The target is V-type ATP synthase subunit F from unclassified Candidatus Bathyarchaeota: MTKAYMIGDKDLILGFQLAGIKGLSVSNRNEALNALKQAVNMKDIKIIFVSEEFSAQIHDEIDKIRSSSGAPLIVEMPRGSELPSESSSIQKLMQRILRIRV

The starting antibody Fv, with heavy (HC) and light (LC) chains each numbered sequentially: VH: EVKLLESGPGLVAPSESLSITCTISGFSLTSYRISWIRQPPGKGLEWLGVIRSDGTTHFNSLFKSRLSITRDNSKSQVFLEMDSLQTDDTAMYYCAKDYYAPYFLYWGQGTSVTVSS VL: EIVMTQSPKFMSTSIGDRVNITCKATQNINGYLTWYQQKPGQSPQALIFLVSERHTGVPARFTGSGSGTDFTLTINNVKSEDLADYFCLQTGSRQLTFGSGTKLEIK

Backbone model:
Amino acid sequence: MTKAYMIGDKDLILGFQLAGIKGLSVSNRNEALNALKQAVNMKDIKIIFVSEEFSAQIHDEIDKIRSSSGAPLIVEMPRGSELPSESSSIQKLMQRILRIRV
Amino acid sequence: EVKLLESGPGLVAPSESLSITCTISGFSLTSYRISWIRQPPGKGLEWLGVIRSDGTTHFNSLFKSRLSITRDNSKSQVFLEMDSLQTDDTAMYYCAKDYYAPYFLYWGQGTSVTVSS
Amino acid sequence: EIVMTQSPKFMSTSIGDRVNITCKATQNINGYLTWYQQKPGQSPQALIFLVSERHTGVPARFTGSGSGTDFTLTINNVKSEDLADYFCLQTGSRQLTFGSGTKLEIK
Repeated sequence: MTKAYMIGDKDLILGFQLAGIKGLSVSNRNEALNALKQAVNMKDIKIIFVSEEFSAQIHDEIDKIRSSSGAPLIVEMPRGSELPSESSSIQKLMQRILRIRV
Repeated sequence: EVKLLESGPGLVAPSESLSITCTISGFSLTSYRISWIRQPPGKGLEWLGVIRSDGTTHFNSLFKSRLSITRDNSKSQVFLEMDSLQTDDTAMYYCAKDYYAPYFLYWGQGTSVTVSS
Repeated sequence: EIVMTQSPKFMSTSIGDRVNITCKATQNINGYLTWYQQKPGQSPQALIFLVSERHTGVPARFTGSGSGTDFTLTINNVKSEDLADYFCLQTGSRQLTFGSGTKLEIK
């Protein structure tokens, strides 16, 4: 079972939870960093979505994870109030994760 | 509609400085990142650096000593500065919306910069 | 720095052919690979991200594959509008590097 995890602001988390993706709402750099470190160690997580607002603040840790063998893919997302309809390639990826068994 | 437009000097003398402006519309600089990429004539692409949504920057290590990237959020503009130009800095210079890092979906049309010998 | 080496550097092909363009990294990039197409006189356009995910509007005849350090862009049933330069980009590190490029010509 492919699983995804979302780290971002409350509005973005709500949208992902309605689509069946679990996540953690964070409000500052330290919370985002801790959430990322925990998510990397979660069993069966293949993709971690991080709001760009927070990913910009923890980019060194994201780079470290991206260079690690076997680590989950890190996908940076726009702020939660602005899920871009023009980004249907990312939406397609999210739909594949959500509907892997269809 | 997302748009990016580069504006630069066209011709620069060797040892002088380059200043290019990227004017954006259709999105906010406080929500997205802008990268600068260049392409020397007949050659491949070189990533120069990024300014992130929080205003922090990261530069290609090969160019770091000569580069500065700044912005004016109220004017929706990003500025690339490069010092000590040489003839091999002749290239097409692009700004691009850094979309869902790790890829560039929207590019400007580019501005040509020639460093005369 | 992660060096991305593409082959072939130049390729001439016929309409309807199948073309493979490879990109090799000097170290594992963990699936952080994007393919770009640059038609003459134009800015680059994204084709495929995360190795195999087609960007919206990209024809199904473009496919991406590979893992680790070895990646392939396949163009099935080549068309005249596929005349372009093709580049890979690795984003597995903060030092972003493009591939050396492949020029595709149509006979």

Every structure and every effect on binding here is a computer prediction, not a measurement.

## Trial 1: LC Asn30 and Phe49

In the starting design, our first reference, LC Asn30 hydrogen-bonds to the backbone of target Arg66 and Ser68, while LC Phe49 rests against target Ser89 and Leu93. Should histidine in place of Asn30, with aspartate in place of Phe49, be avoided?

Result: Yes, predicted binding drops. No reliable pose emerges to show which substitution is responsible.

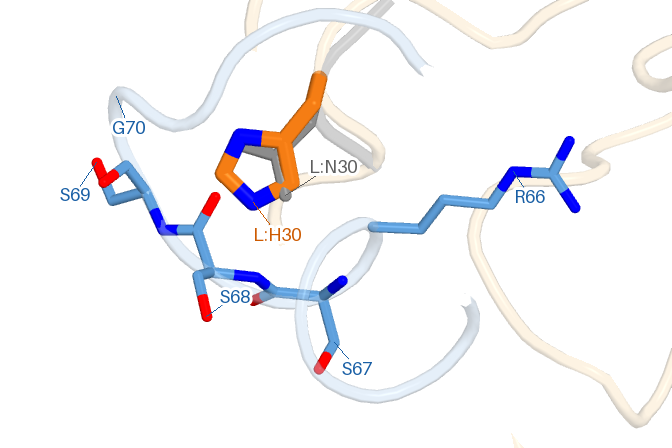
Histidine (orange, new) in place of LC Asn30 (gray, old), overlaid on the earlier pose beside target Arg66 through Gly70 (blue). Here and below, any dashes link polar atoms that lie close in one sampled model; some don't hold up in repeat predictions, and the text doesn't count them.

## Trial 2: HC Tyr106

HC Tyr106 lies against target Glu86. Does phenylalanine in its place strengthen predicted binding?

Result: No, it stays about the same, and the reference stands. The Glu86 contact fades, suggesting that it contributes little.

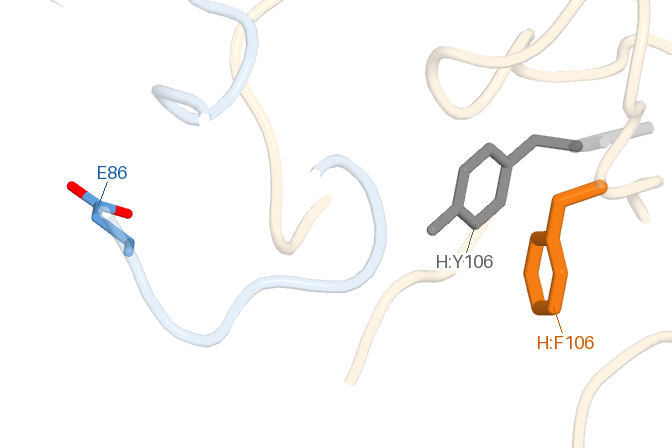
Phenylalanine in place of HC Tyr106, with target Glu86.

## Trial 3: LC Arg54

LC Arg54, in CDR-L2, has no lasting target contact. Would swapping the reference for a variant with histidine there improve our hit?

Result: No, the predicted change is lateral and is not kept. Histidine hydrogen-bonds to target Arg96 through its backbone, with no evident benefit.

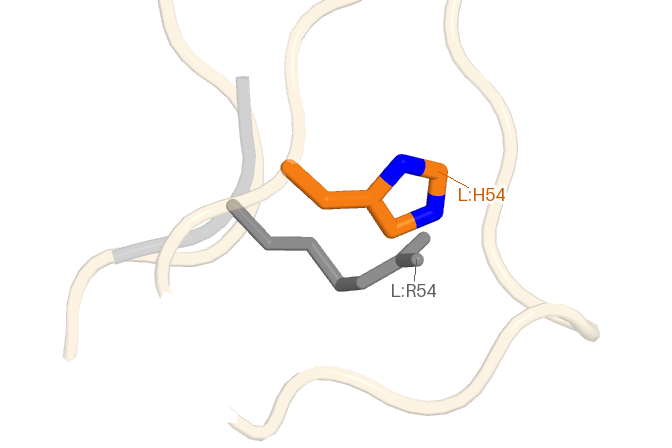
Histidine in place of LC Arg54, with no target residue close enough to draw.

## Trial 4: LC Gly92

LC Gly92, in CDR-L3, only grazes target Arg66 and Ser67. Claim: lysine in its place makes a better predicted binder than the reference. Agree or disagree?

Result: Agree, it is predicted to bind better and becomes the reference. Lysine packs against both residues, its long side chain probably filling space that glycine leaves empty.

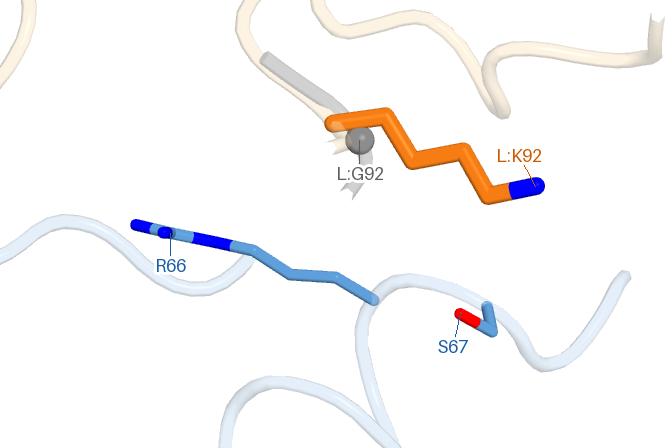
Lysine in place of LC Gly92, with target Arg66 and Ser67.

## Trial 5: HC Arg52 and LC Glu53

HC Arg52 touches and hydrogen-bonds to target His59. LC Glu53 lies against target Leu93, Arg96 and Ile97, forming a salt bridge with Arg96. Weaker or stronger in prediction: the binder with tyrosine in place of Arg52 and isoleucine in place of Glu53?

Result: Stronger, as modelled, and both substitutions join the reference. Tyrosine stays against His59, isoleucine meets target Arg96, Ile97 and Ile100, and HC Ser31 gains a hydrogen bond to target Glu82. Isoleucine plausibly suits its largely nonpolar patch, but neither substitution can be credited alone.

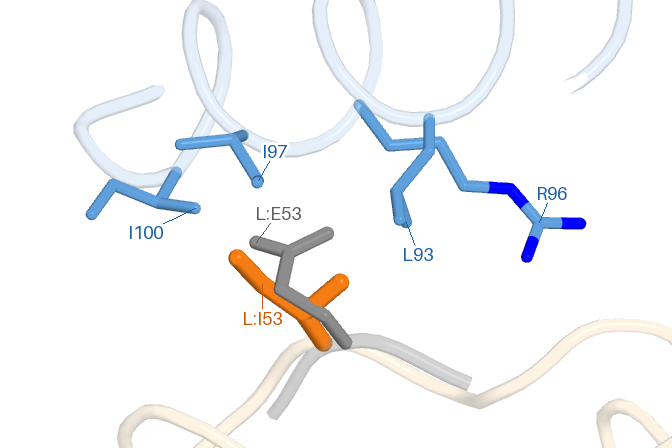
Isoleucine in place of LC Glu53, with target Leu93, Arg96, Ile97 and Ile100.

## Trial 6: LC Arg94

LC Arg94, in CDR-L3, contacts target His59 and forms a salt bridge with target Asp63. Should serine in its place be avoided?

Result: Yes, predicted binding drops sharply. Serine hydrogen-bonds to Asp63 and several HC contacts rearrange, but a short, neutral side chain apparently cannot replace the charge pairing.

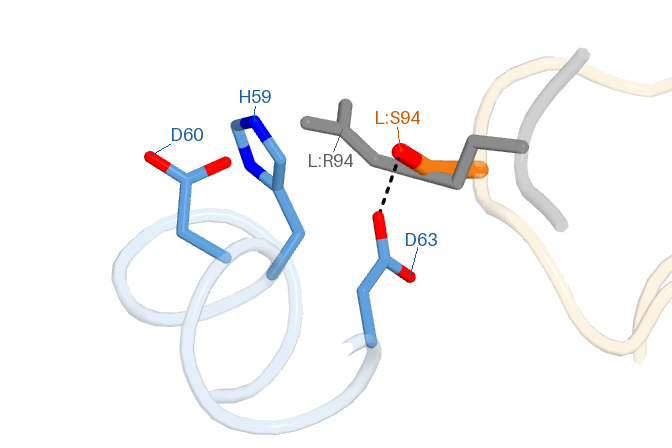
Serine in place of LC Arg94, with target His59, Asp60 and Asp63.

## Trial 7: HC Tyr52

HC Tyr52, in CDR-H2, leans on target His59. Does valine in its place strengthen predicted binding?

Result: No, modelled binding gets weaker. Valine makes no lasting contact, and HC Ala101 loses its hold on target Glu76. Arginine and tyrosine both reach His59, so valine is probably too short.

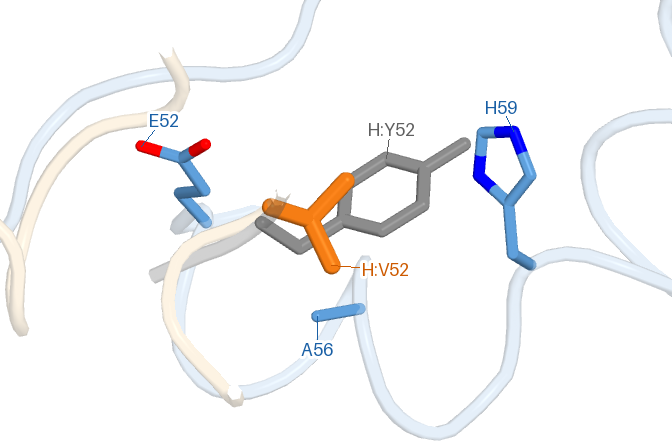
Valine in place of HC Tyr52, with target Glu52, Ala56 and His59.

## Trial 8: HC Tyr100 and LC Tyr32

HC Tyr100 contacts target Val75, Met77 and Leu93. LC Tyr32 sits against target Arg66 and Leu73 and hydrogen-bonds to the backbone of target Ile74. Would phenylalanine in place of both tyrosines improve on the reference?

Result: No, it is a large predicted setback. The pose shifts, and although both rings still find nonpolar partners, the Ile74 bond disappears, as does the salt bridge from HC Arg33 to target Glu52. Either missing hydroxyl could be responsible.

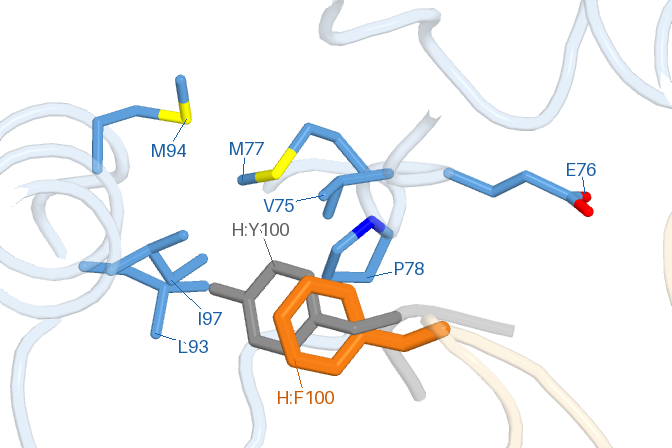
Phenylalanine in place of HC Tyr100, with target Val75 through Pro78, Leu93, Met94 and Ile97.

## Trial 9: LC Tyr32

The reference retains LC Tyr32, with its ring against target Arg66 and Leu73 and its bond to target Ile74. Claim: tryptophan in its place makes a better predicted binder. Agree or disagree?

Result: Disagree; it is predicted to bind far worse. There is no dependable pose to inspect, but the larger ring may not fit, and it lacks tyrosine's hydroxyl.

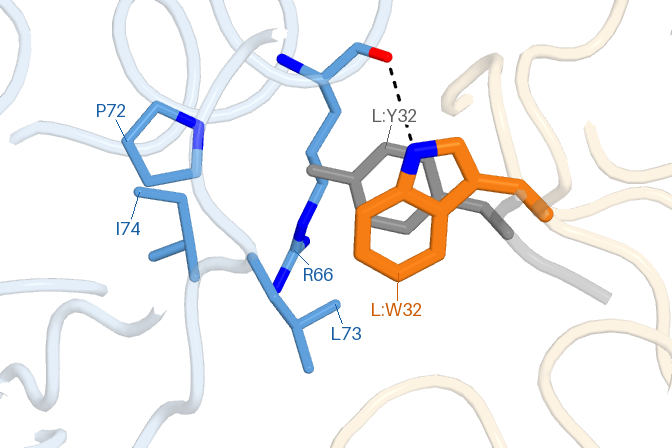
Tryptophan in place of LC Tyr32, with target Arg66, Pro72, Leu73 and Ile74.

## Trial 10: HC Ser53

HC Ser53 touches and hydrogen-bonds to target Glu52. Weaker or stronger in prediction: the binder with glycine in its place?

Result: Neither, so serine stays. In a shifted pose, glycine just brushes target Ala56, HC Arg33 loses Glu52, and HC Asp54 gains a hydrogen bond to target His59. Gains and losses seem to cancel.

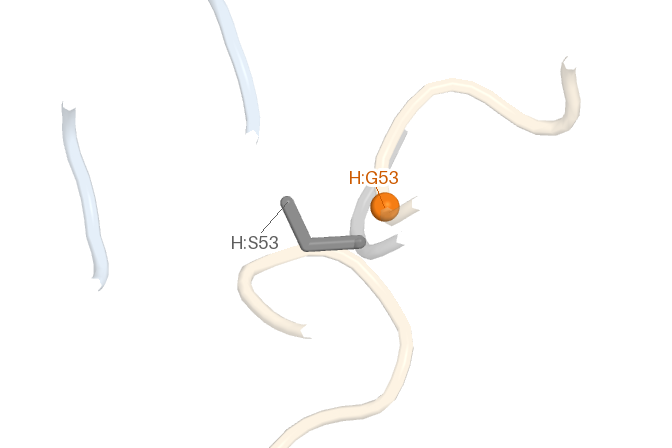
Glycine in place of HC Ser53, with the old binder overlaid on the new pose and no target residue close enough to draw.

## Trial 11: HC Arg33 and Tyr99

HC Arg33 forms salt bridges with target Glu52 and Glu76, while HC Tyr99 scarcely reaches target Leu93. Should phenylalanine in place of Arg33, with tryptophan in place of Tyr99, be avoided?

Result: Yes, predicted binding falls steeply, leaving no trustworthy pose. Removing the positive partner of two glutamates is a likely cause, though tryptophan's bulk may contribute.

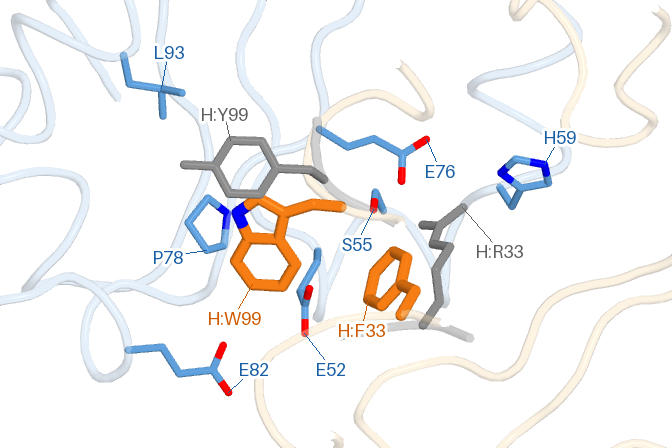
Phenylalanine in place of HC Arg33 and tryptophan in place of HC Tyr99, with target residues including Glu52, Glu76 and Leu93.

## Trial 12: LC Tyr32 and Arg54

LC Tyr32 bonds to the backbone of target Ile74, and LC Arg54 skims target Arg96. Does phenylalanine in place of Tyr32, with lysine in place of Arg54, strengthen predicted binding?

Result: No, computed binding gets much weaker. The pose shifts and lysine's backbone bonds to Arg96. Phenylalanine still meets target Arg66 and Leu73 but cannot bond to Ile74. Since LC position 54 tolerated histidine earlier, the lost hydroxyl is the likelier cause, though it is not tested alone.

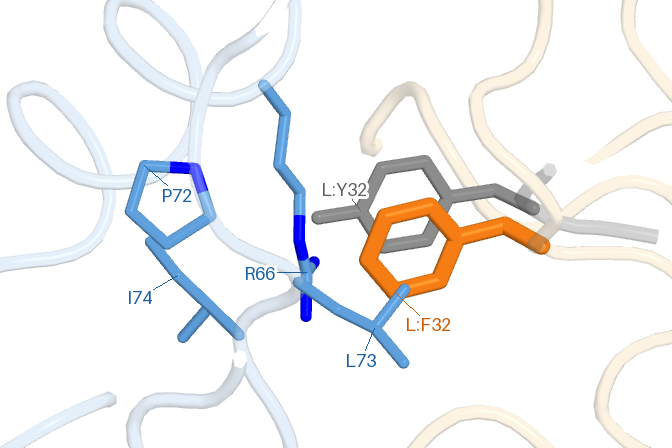
Phenylalanine in place of LC Tyr32, with target Arg66, Pro72, Leu73 and Ile74.

## Trial 13: HC Ala101

HC Ala101, in CDR-H3, rests on target Glu76, and their backbones share a hydrogen bond. Would swapping the reference for a variant with glycine there improve our hit?

Result: Yes, it is a predicted improvement and the new reference. Glycine hardly contacts Glu76, but the binder resettles: HC Tyr32 hydrogen-bonds to target Glu52 and HC Tyr52 to target Asp63, while HC Arg33 gives up Glu52. Glycine's flexibility may permit this arrangement.

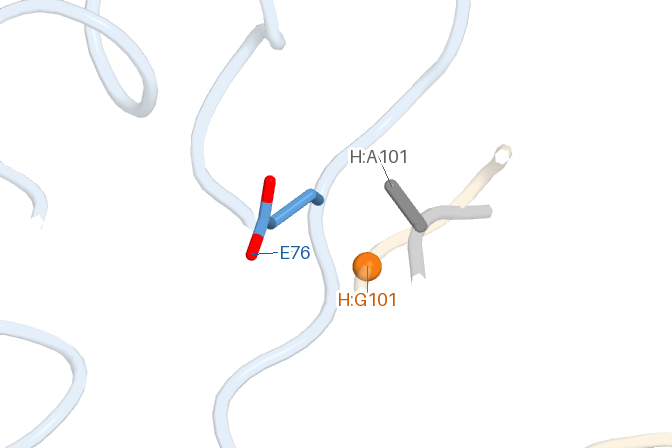
Glycine in place of HC Ala101, with target Glu76.

## Trial 14: LC Gly31 and Arg94

LC Gly31 has no stable contact, while LC Arg94 now pairs with target Asp60 and Asp63. Claim: leucine in place of Gly31, with glutamate in place of Arg94, makes a better predicted binder. Agree or disagree?

Result: Disagree; it is expected to bind far worse. The pose moves, leucine reaches target Leu73, and glutamate sits near both aspartates. Charge repulsion would fit the earlier loss with serine, although leucine's share is unknown.

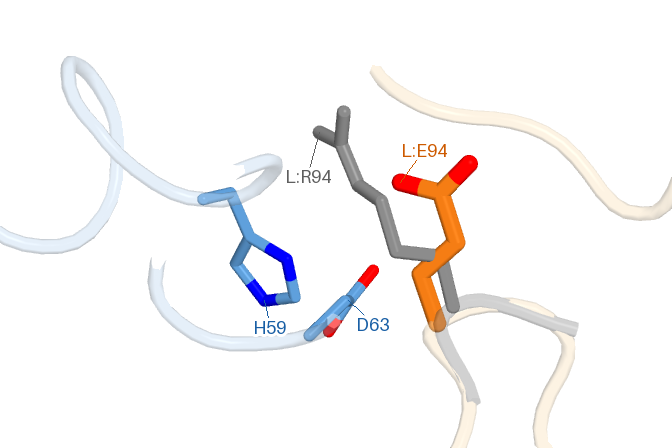
Glutamate in place of LC Arg94 beside target His59 and Asp63, with the old binder overlaid on the new pose.

## Trial 15: HC Asp54

HC Asp54 lies against target His59 and hydrogen-bonds to it. Weaker or stronger in prediction: the binder with serine in its place?

Result: Weaker, as modelled. Serine loses His59 and only grazes target Ala56. The binder shifts, recovering some older contacts but losing the hydrogen bonds from HC Tyr32 and Tyr52. Aspartate's carboxylate may steady the reference pose.

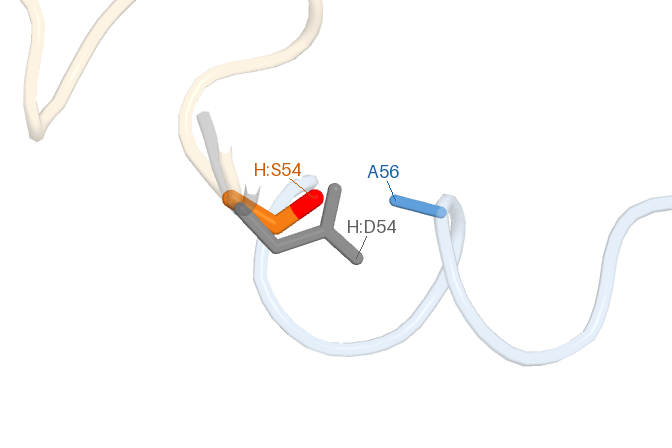
Serine in place of HC Asp54 beside target Ala56, with the old binder overlaid on the new pose.

## Trial 16: LC Phe49

The framework residue LC Phe49 now makes only glancing contact with target Leu93. Should serine in its place be avoided?

Result: Yes, predicted binding drops. Serine has no lasting contact, the pose shifts, and HC Tyr32 loses its bond to target Glu52. The ring's faint contact does not explain the drop; perhaps it supports neighbouring binder loops.

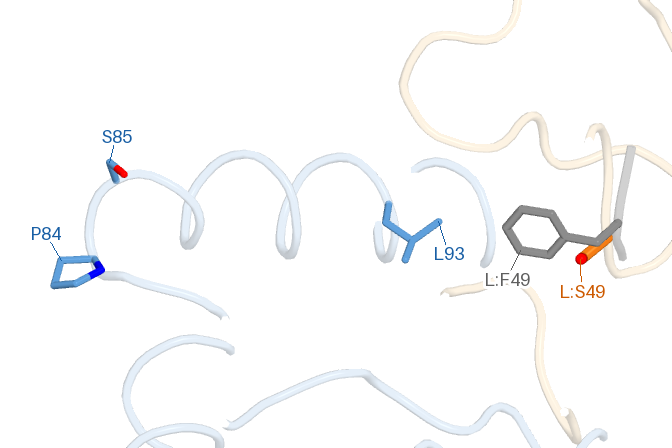
Serine in place of LC Phe49, with target Pro84, Ser85 and Leu93.

## Trial 17: LC Lys92

LC Lys92 presses on target Ser67 and hydrogen-bonds to that residue's backbone through both its own backbone and its side chain. Does asparagine in its place strengthen predicted binding?

Result: No, modelled binding gets far weaker. The pose shifts, and asparagine, like glycine before it, scarcely reaches target Arg66 and Ser67. Lysine's length and terminal amine probably matter.

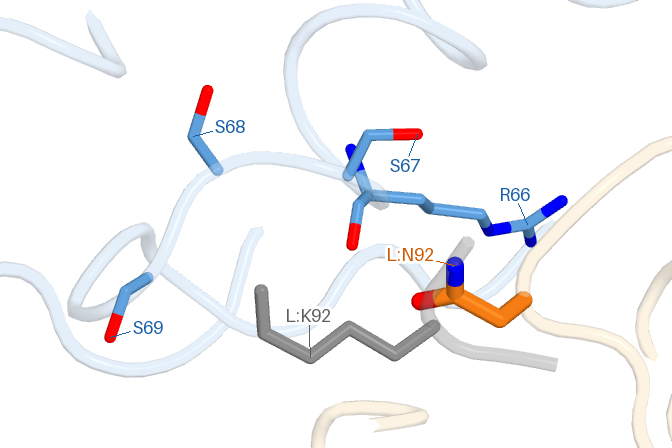
Asparagine in place of LC Lys92, with target Arg66 through Ser69.

## What the predictions favor

The best design is the reference from trial 13, carrying HC Tyr52 and Gly101 with LC Ile53 and Lys92. It is predicted to bind far better than the start, with a confidently modelled interface.

Its sequence: VH: EVKLLESGPGLVAPSESLSITCTISGFSLTSYRISWIRQPPGKGLEWLGVIYSDGTTHFNSLFKSRLSITRDNSKSQVFLEMDSLQTDDTAMYYCAKDYYGPYFLYWGQGTSVTVSS VL: EIVMTQSPKFMSTSIGDRVNITCKATQNINGYLTWYQQKPGQSPQALIFLVSIRHTGVPARFTGSGSGTDFTLTINNVKSEDLADYFCLQTKSRQLTFGSGTKLEIK

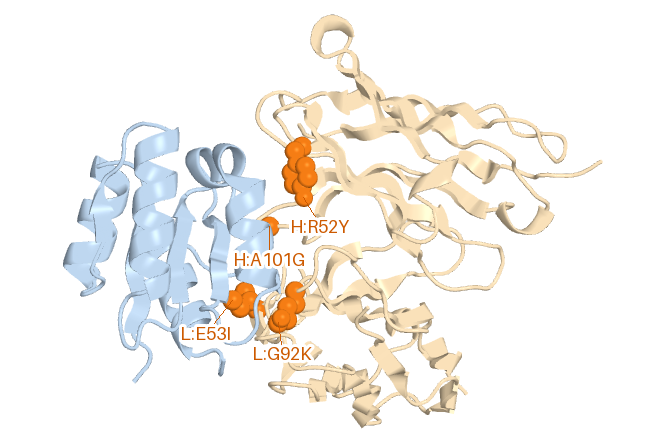
The final complex, with the target pale blue, the binder pale orange and the substituted side chains as orange spheres.

The predictions favor positive side chains facing the target's acids: LC Arg94 at Asp60 and Asp63, and probably HC Arg33 at Glu76. They also favor hydrogen bonds to the target's backbone, from LC Tyr32 to Ile74 and from LC Lys92 to Ser67. Target His59 is best served, among the residues tried, by HC Tyr52 and Asp54, and glycine at HC 101 seems to help the heavy chain settle. Nonpolar LC Ile53 appears to suit target Ile97 and Ile100, though its benefit is seen only in a pair.

The changes to avoid, by these predictions, are removing or reversing those positive charges, replacing LC Tyr32 even with another aromatic residue, and shortening the side chains at HC 52, HC 54, LC 92 or the framework position LC 49.